# Designing a Helical Minibinder Against a MarR Family Transcriptional Regulator

The binder covers a mostly helical surface of the target, where greasy side chains lie among acidic, basic and polar ones. Two helical stretches supply most of that surface, and loops supply the rest. The target is a bacterial MarR family transcriptional regulator, a member of a class of DNA-binding proteins that control gene expression. Nothing here was tested at the bench: the structures, and every effect on binding, are a model's predictions.

Target sequence: MSELSVAGVLLSDLVIEVFRANSFLLAEGDELTRPFGLTSARWQILGVVEHAPAPVANVARIMGLSRQSVQQTADALERDGLITYQDNPHHRRAKLMVITPRAQRAMQRIREVQARWANTLAERYNEAELSTTLAVLRRLNDPGGARDPQHHTETVEAPT

Starting minibinder, 63 residues: SYRAEMKRRLSAAMAGYSDEDFKAFVIDNLARAAEDESEDEARRRLSGMTLDELQDGFVDEFL

On the target, the first stretch runs from V9 to L26 and includes D13, V15, I16, F19 and R20. The second contains Q68, S69 and Q72. In the starting design, the binder's helix 1 met the first stretch: M6 packed on S12, R9 formed a salt bridge with D13, L10 packed on I16, and M14 on R20. F25 in helix 2, F58 and F62 in helix 4, and L63 at the chain's end added nonpolar contacts. The loop from D36 to S38 reached Q68 through backbone hydrogen bonds, and D40 in helix 3 hydrogen-bonded to Q72. This design was the first baseline.

## E39→K/E41→A

The mutant E39→K/E41→A scored about level with the baseline, which was kept. Both residues sit in helix 3. E39 had only grazed the target's S69 and Q72, and K39 still touched S69 lightly. Position 41 had no steady contact before or after. With so little contact at stake, a small effect is unsurprising.

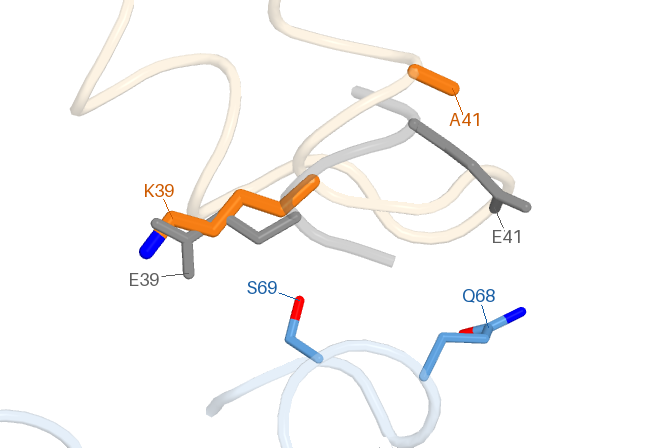
Close-up of E39→K/E41→A near the target's Q68 and S69, with the old side chain in gray, the new one in orange and the target's residues in blue. In every panel, a dashed line is a polar contact in that particular model; the text follows the consensus of the predictions, so the two can differ.

## L10→M/D36→T/L63→W

The triple mutant L10→M/D36→T/L63→W scored far below the baseline and was not carried forward. L10 had packed on the target's I16, the backbone of D36 had hydrogen-bonded to Q68, and L63 had packed on V15 and I16. The model could not place the mutant reliably, so no new contacts can be read. Tryptophan is much bulkier than leucine and may have fitted poorly, but the three substitutions were not separated.

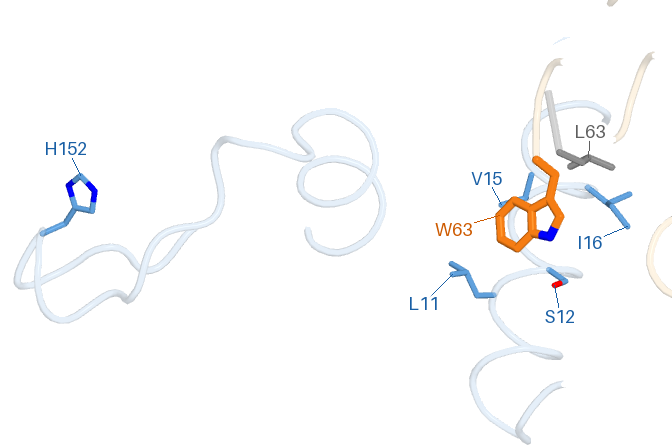
Close-up of L63→W, with the target's L11, S12, V15, I16 and H152.

## R9→Y/E39→R

R9→Y/E39→R was much less likely to bind than the baseline, by the model, and the baseline stood. In helix 1, R9 had held a salt bridge with the target's D13; in helix 3, E39 had made only light contact with S69 and Q72. No trustworthy arrangement of the mutant emerged. Tyrosine carries no positive charge to pair with D13, a plausible part of the loss, though E39→R may also have contributed.

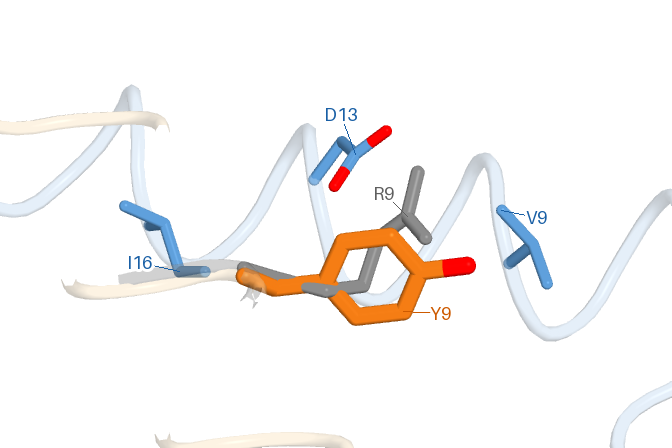
Close-up of R9→Y, laid onto the earlier design's pose, with the target's V9, D13 and I16.

## L63→R

The single substitution L63→R is expected to make a far weaker binder, and the baseline did not change. L63, at the end of the chain, had packed on the target's V15 and I16. With arginine there, the predicted complex was no longer dependable. The likely reason is charge: arginine is poorly suited to a place between two greasy side chains. Here no second edit clouds the result.

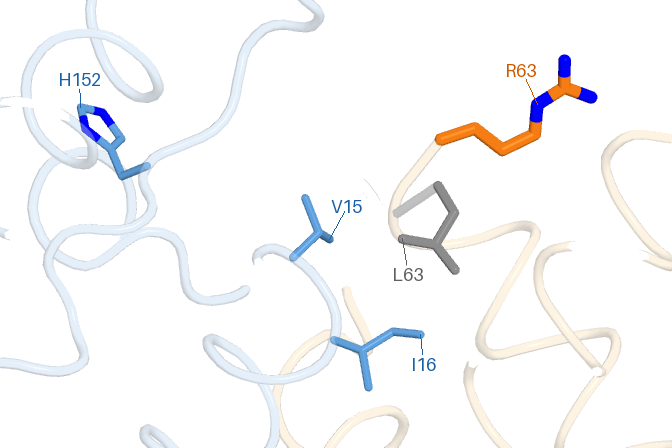
Close-up of L63→R, with the target's V15, I16 and H152.

## D40→N

D40→N left the predicted binding about where it was, and the baseline was retained. D40, in helix 3, had hydrogen-bonded to the target's Q72, whereas N40 only brushed against that residue. Asparagine is close to aspartate in size but uncharged. The unchanged ranking suggests that this hydrogen bond contributed little.

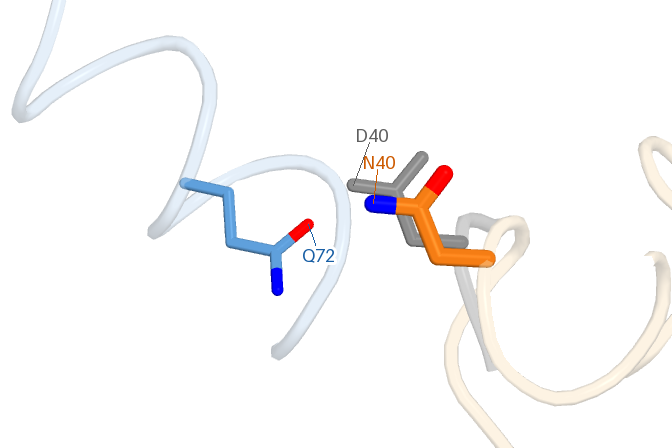
Close-up of D40→N beside the target's Q72.

## Y2→R/A13→F/V59→A

The mutant Y2→R/A13→F/V59→A fell far short of the baseline in predicted binding and was set aside. Y2 and A13, both in helix 1, had made light contacts, Y2 with the target's L4 and A13 with I16, E17 and R20. V59, in helix 4, had no steady contact. The mutant's pose was too uncertain to interpret. Phenylalanine is far larger than alanine and may have crowded the helix 1 contact, but any of the three could be responsible.

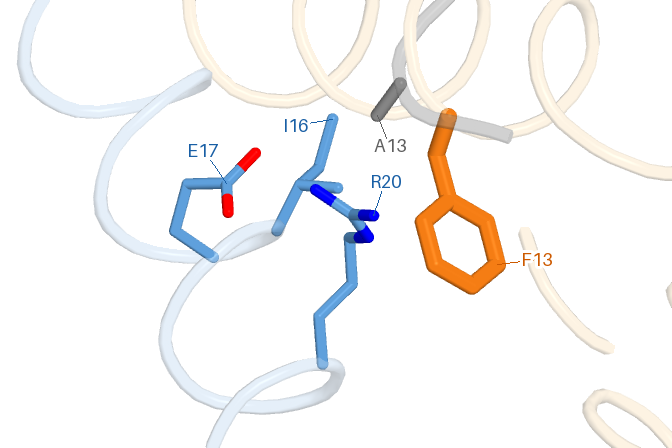
Close-up of A13→F, laid onto the earlier design's pose, with the target's I16, E17 and R20.

## E61→Q

E61→Q, a lone substitution in helix 4, scored far below the baseline, which remained in place. E61 had no steady contact with the target, and the mutant gave no reliable pose. The contacts therefore do not explain the result. The change removes a negative charge while nearly preserving size, but why that should matter so much is unclear.

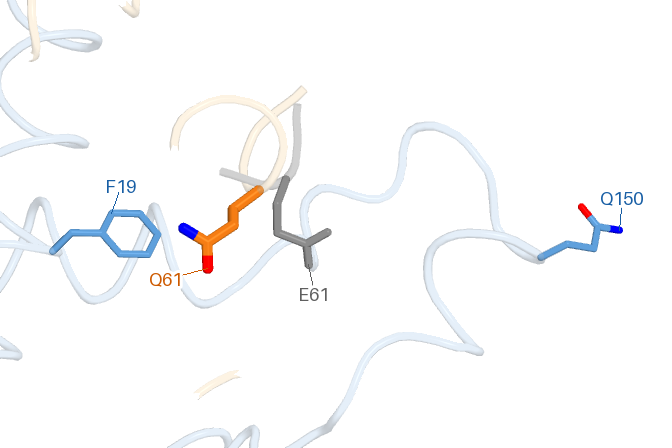
Close-up of E61→Q, with the target's F19 and Q150.

## N29→Y/D60→L

N29→Y/D60→L is predicted to bind much more weakly than the baseline, so neither substitution was kept. N29, in helix 2, had lightly touched the target's F19, N22 and S23; D60, in helix 4, had no steady contact. The model settled on no clear interface for the mutant. Tyrosine's extra bulk may not have suited position 29, though the exchange of a charged residue for a greasy one at position 60 is equally open to blame.

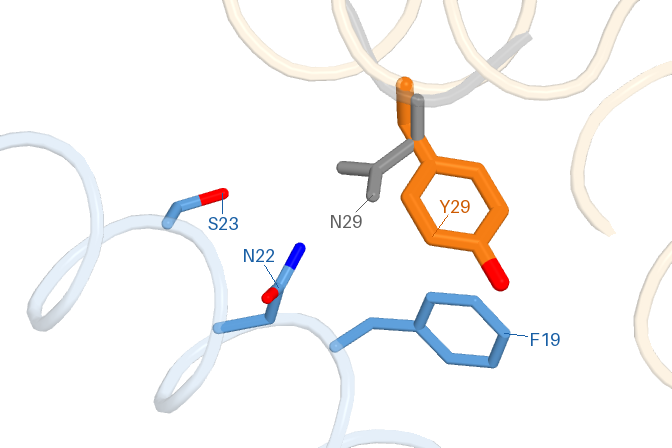
Close-up of N29→Y, laid onto the earlier design's pose, with the target's F19, N22 and S23.

## A13→H

With A13→H, the design ranked roughly even with the baseline, which was kept. A13 had made slight contact with the target's I16, E17 and R20. H13 did much more, hydrogen-bonding to D13 and E17 and packing on D13, I16 and E17. Meanwhile, the binder's Y17 lost its hydrogen bond to R20. The gains and the loss may have offset each other, a reminder that more contacts need not mean stronger predicted binding.

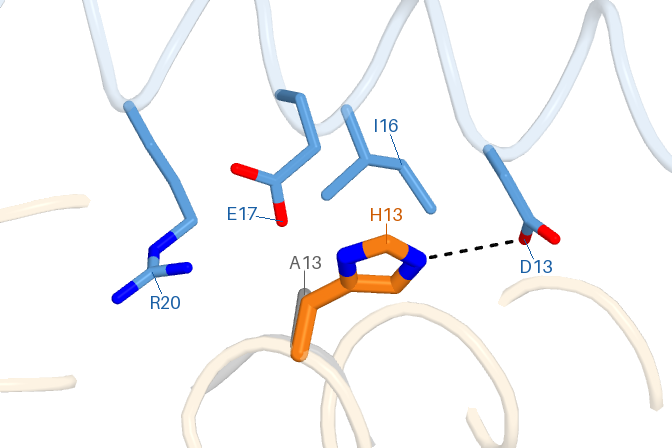
Close-up of A13→H, with the target's D13, I16, E17 and R20.

## A13→G/E61→I/F62→I

The mutant A13→G/E61→I/F62→I came out far less likely to bind than the baseline, which was unchanged. In helix 1, A13 had touched I16, E17 and R20 of the target lightly. In helix 4, E61 had lacked steady contact, while F62 had packed on F19. No believable interface was predicted afterward. Isoleucine cannot offer F19 an aromatic ring, which may have hurt, but the effects of the three edits cannot be told apart.

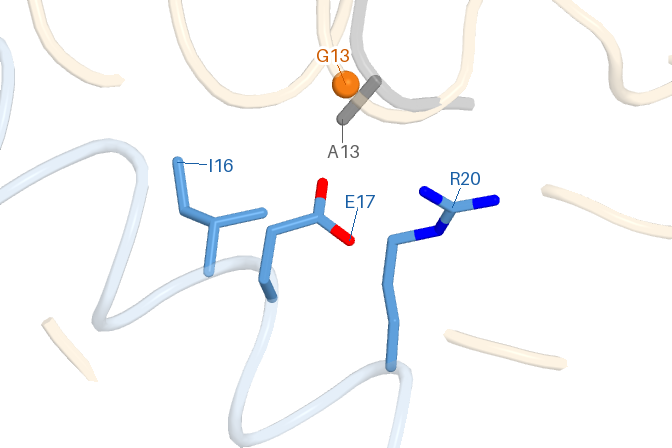
Close-up of A13→G, with the target's I16, E17 and R20.

## F25→I/E61→G/L63→I

F25→I/E61→G/L63→I also scored far below the baseline and was dropped. F25, in helix 2, had packed on the target's F19, R20 and S23; L63 had packed on V15 and I16; E61 had made no steady contact. The mutant's placement could not be trusted. Losing the aromatic ring at position 25 is one possible cause, but the data do not single it out.

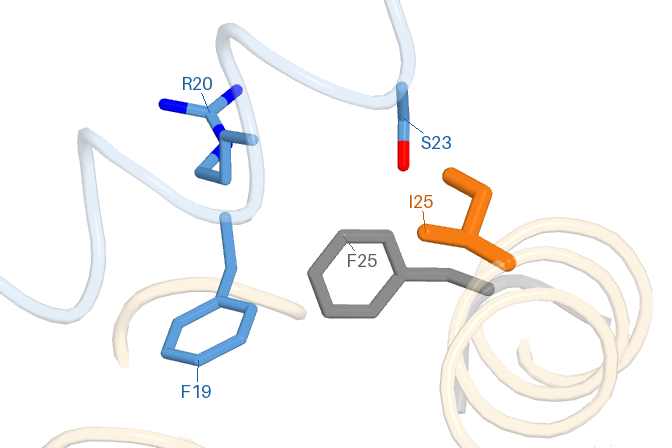
Close-up of F25→I, laid onto the earlier design's pose, with the target's F19, R20 and S23.

## E39→L

E39→L scored above the baseline and became the new one. In helix 3, E39 had only skimmed the target's S69 and Q72. L39 packed on S69, and its backbone hydrogen-bonded to the same residue. Elsewhere, the binder's R32 now packed on L65. An uncharged side chain may settle against this surface more easily than glutamate, which must give up water to do so.

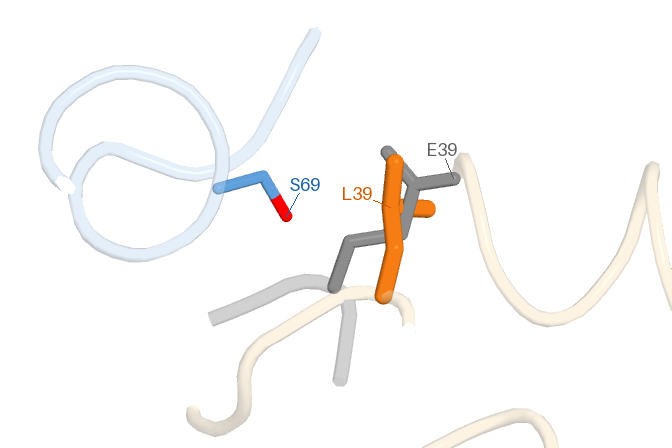
Close-up of E39→L beside the target's S69.

## S38→D

Against the baseline carrying L39, S38→D was predicted to be a weaker binder, and that baseline was kept. S38, in the loop before helix 3, had lightly touched the target's Q68, S69 and Q72. D38 hydrogen-bonded to Q72 and packed on it, but the binder's N29 lost its packing on F19. The new negative charge also joined D36, E37 and D40 in the same short stretch, and repulsion among them may have outweighed the added contact.

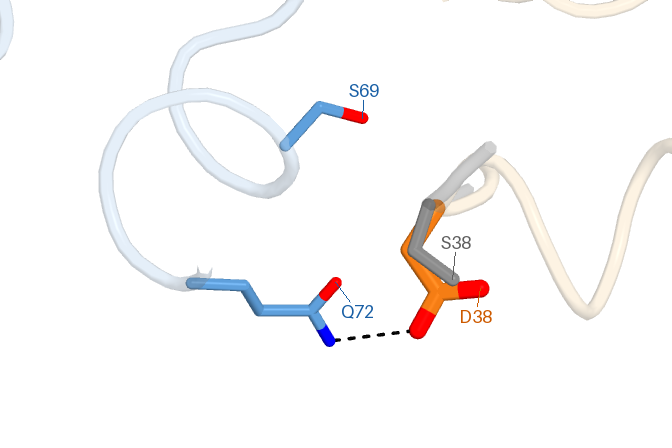
Close-up of S38→D, with the target's S69 and Q72.

## L10→F/F62→I

L10→F/F62→I is expected to bind far more weakly than the baseline, which stayed as it was. L10, in helix 1, had packed on the target's I16, and F62, in helix 4, on F19. The mutant yielded no dependable pose. One substitution enlarged a side chain and the other removed a ring, so either change in shape might have disturbed the packing.

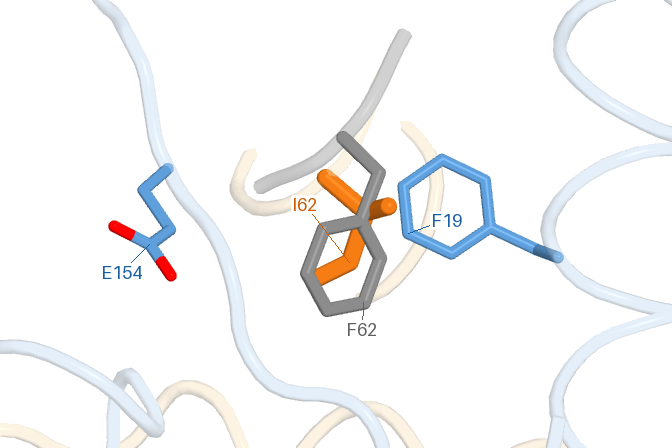
Close-up of F62→I, with the target's F19 and E154.

## E35→K/L39→M/L63→M

The mutant E35→K/L39→M/L63→M was more likely to bind than the baseline, by the model, and replaced it. In the loop before helix 3, K35 touched the target's S66 as lightly as E35 had. M39 kept the backbone hydrogen bond to S69 but not the side-chain packing. M63 packed on S12 and I16, where L63 had packed on V15 and I16. R32 lost its contact with L65. Methionine at position 63 kept the side chain nonpolar, in keeping with its greasy surroundings, but the gain belongs to the set of three.

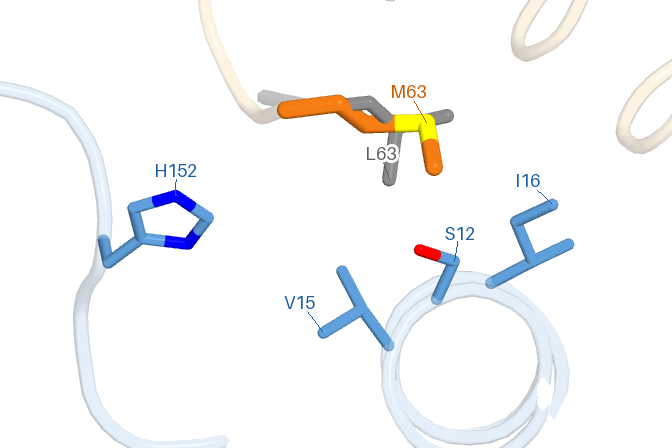
Close-up of L63→M, with the target's S12, V15, I16 and H152.

## M6→I/Y17→E

M6→I/Y17→E scored above the baseline and was carried forward. M6, in helix 1, had packed on the target's S12; I6 made only light contact with L4, S12 and I16. Y17, in the loop after helix 1, had hydrogen-bonded to R20, which E17 merely grazed. M63 gained packing on V15. Glutamate's charge is opposite to that of R20, which may have helped, but the two substitutions were not tested apart.

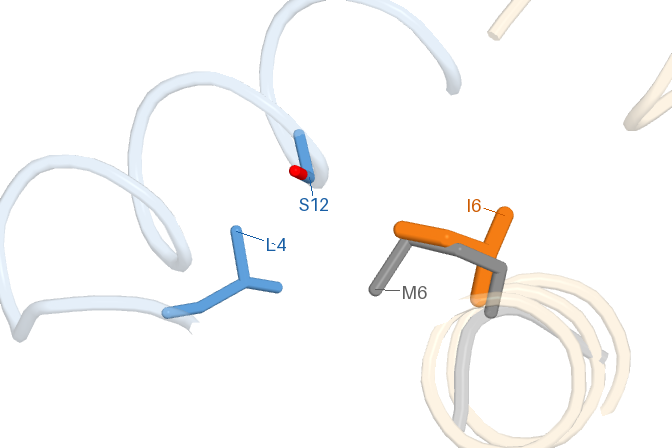
Close-up of M6→I, with the target's L4 and S12.

## The final design

This last mutant was the best overall, and its predicted binding was far better than the starting design's. It carried M6→I, Y17→E, E35→K, E39→M and L63→M.

Final sequence: SYRAEIKRRLSAAMAGESDEDFKAFVIDNLARAAKDESMDEARRRLSGMTLDELQDGFVDEFM

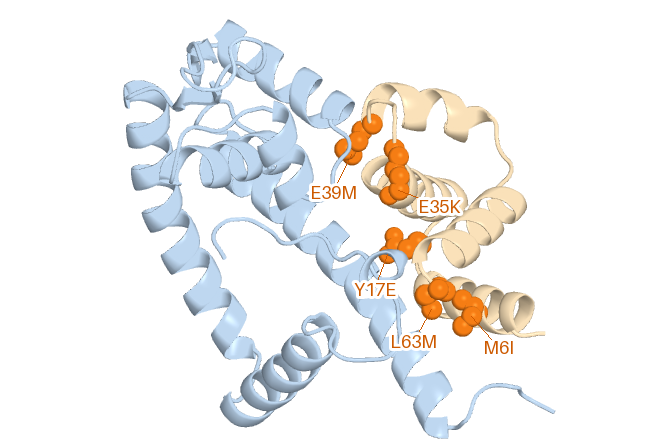
The whole final complex, with the target in pale blue, the binder in pale orange and the side chains that differ from the start as orange spheres.

## What this target wants from a binder

The predictions favor a nonpolar core against the target's first helical stretch. In the final design, L10 packed on I16, F25 on F19, R20 and S23, F58 and F62 on F19, and M63 on S12 and V15. Position 63 gives the clearest lesson: arginine alone was strongly disfavored, while methionine belonged to an improved set. Keeping leucine at 10 and phenylalanine at 25 and 62 looks prudent, although their replacements were only tried alongside other edits.

Around that core, charge should match its partner. R9 kept its salt bridge with D13, and the one mutant that lost this arginine fared badly, with a second edit present. An acidic residue at 17, near R20, is compatible with strong predicted binding.

Near Q68, S69 and Q72, the predictions favor an uncharged, nonpolar side chain at position 39: leucine helped on its own, and methionine was part of a further gain. Adding an acid at 38 is best avoided, even though it brought a new hydrogen bond. The bond from D40 to Q72 appears to be optional.

Finally, contacts are an incomplete guide. E61 touched nothing steadily, yet the model strongly disfavored replacing it with glutamine, so it is safest left alone.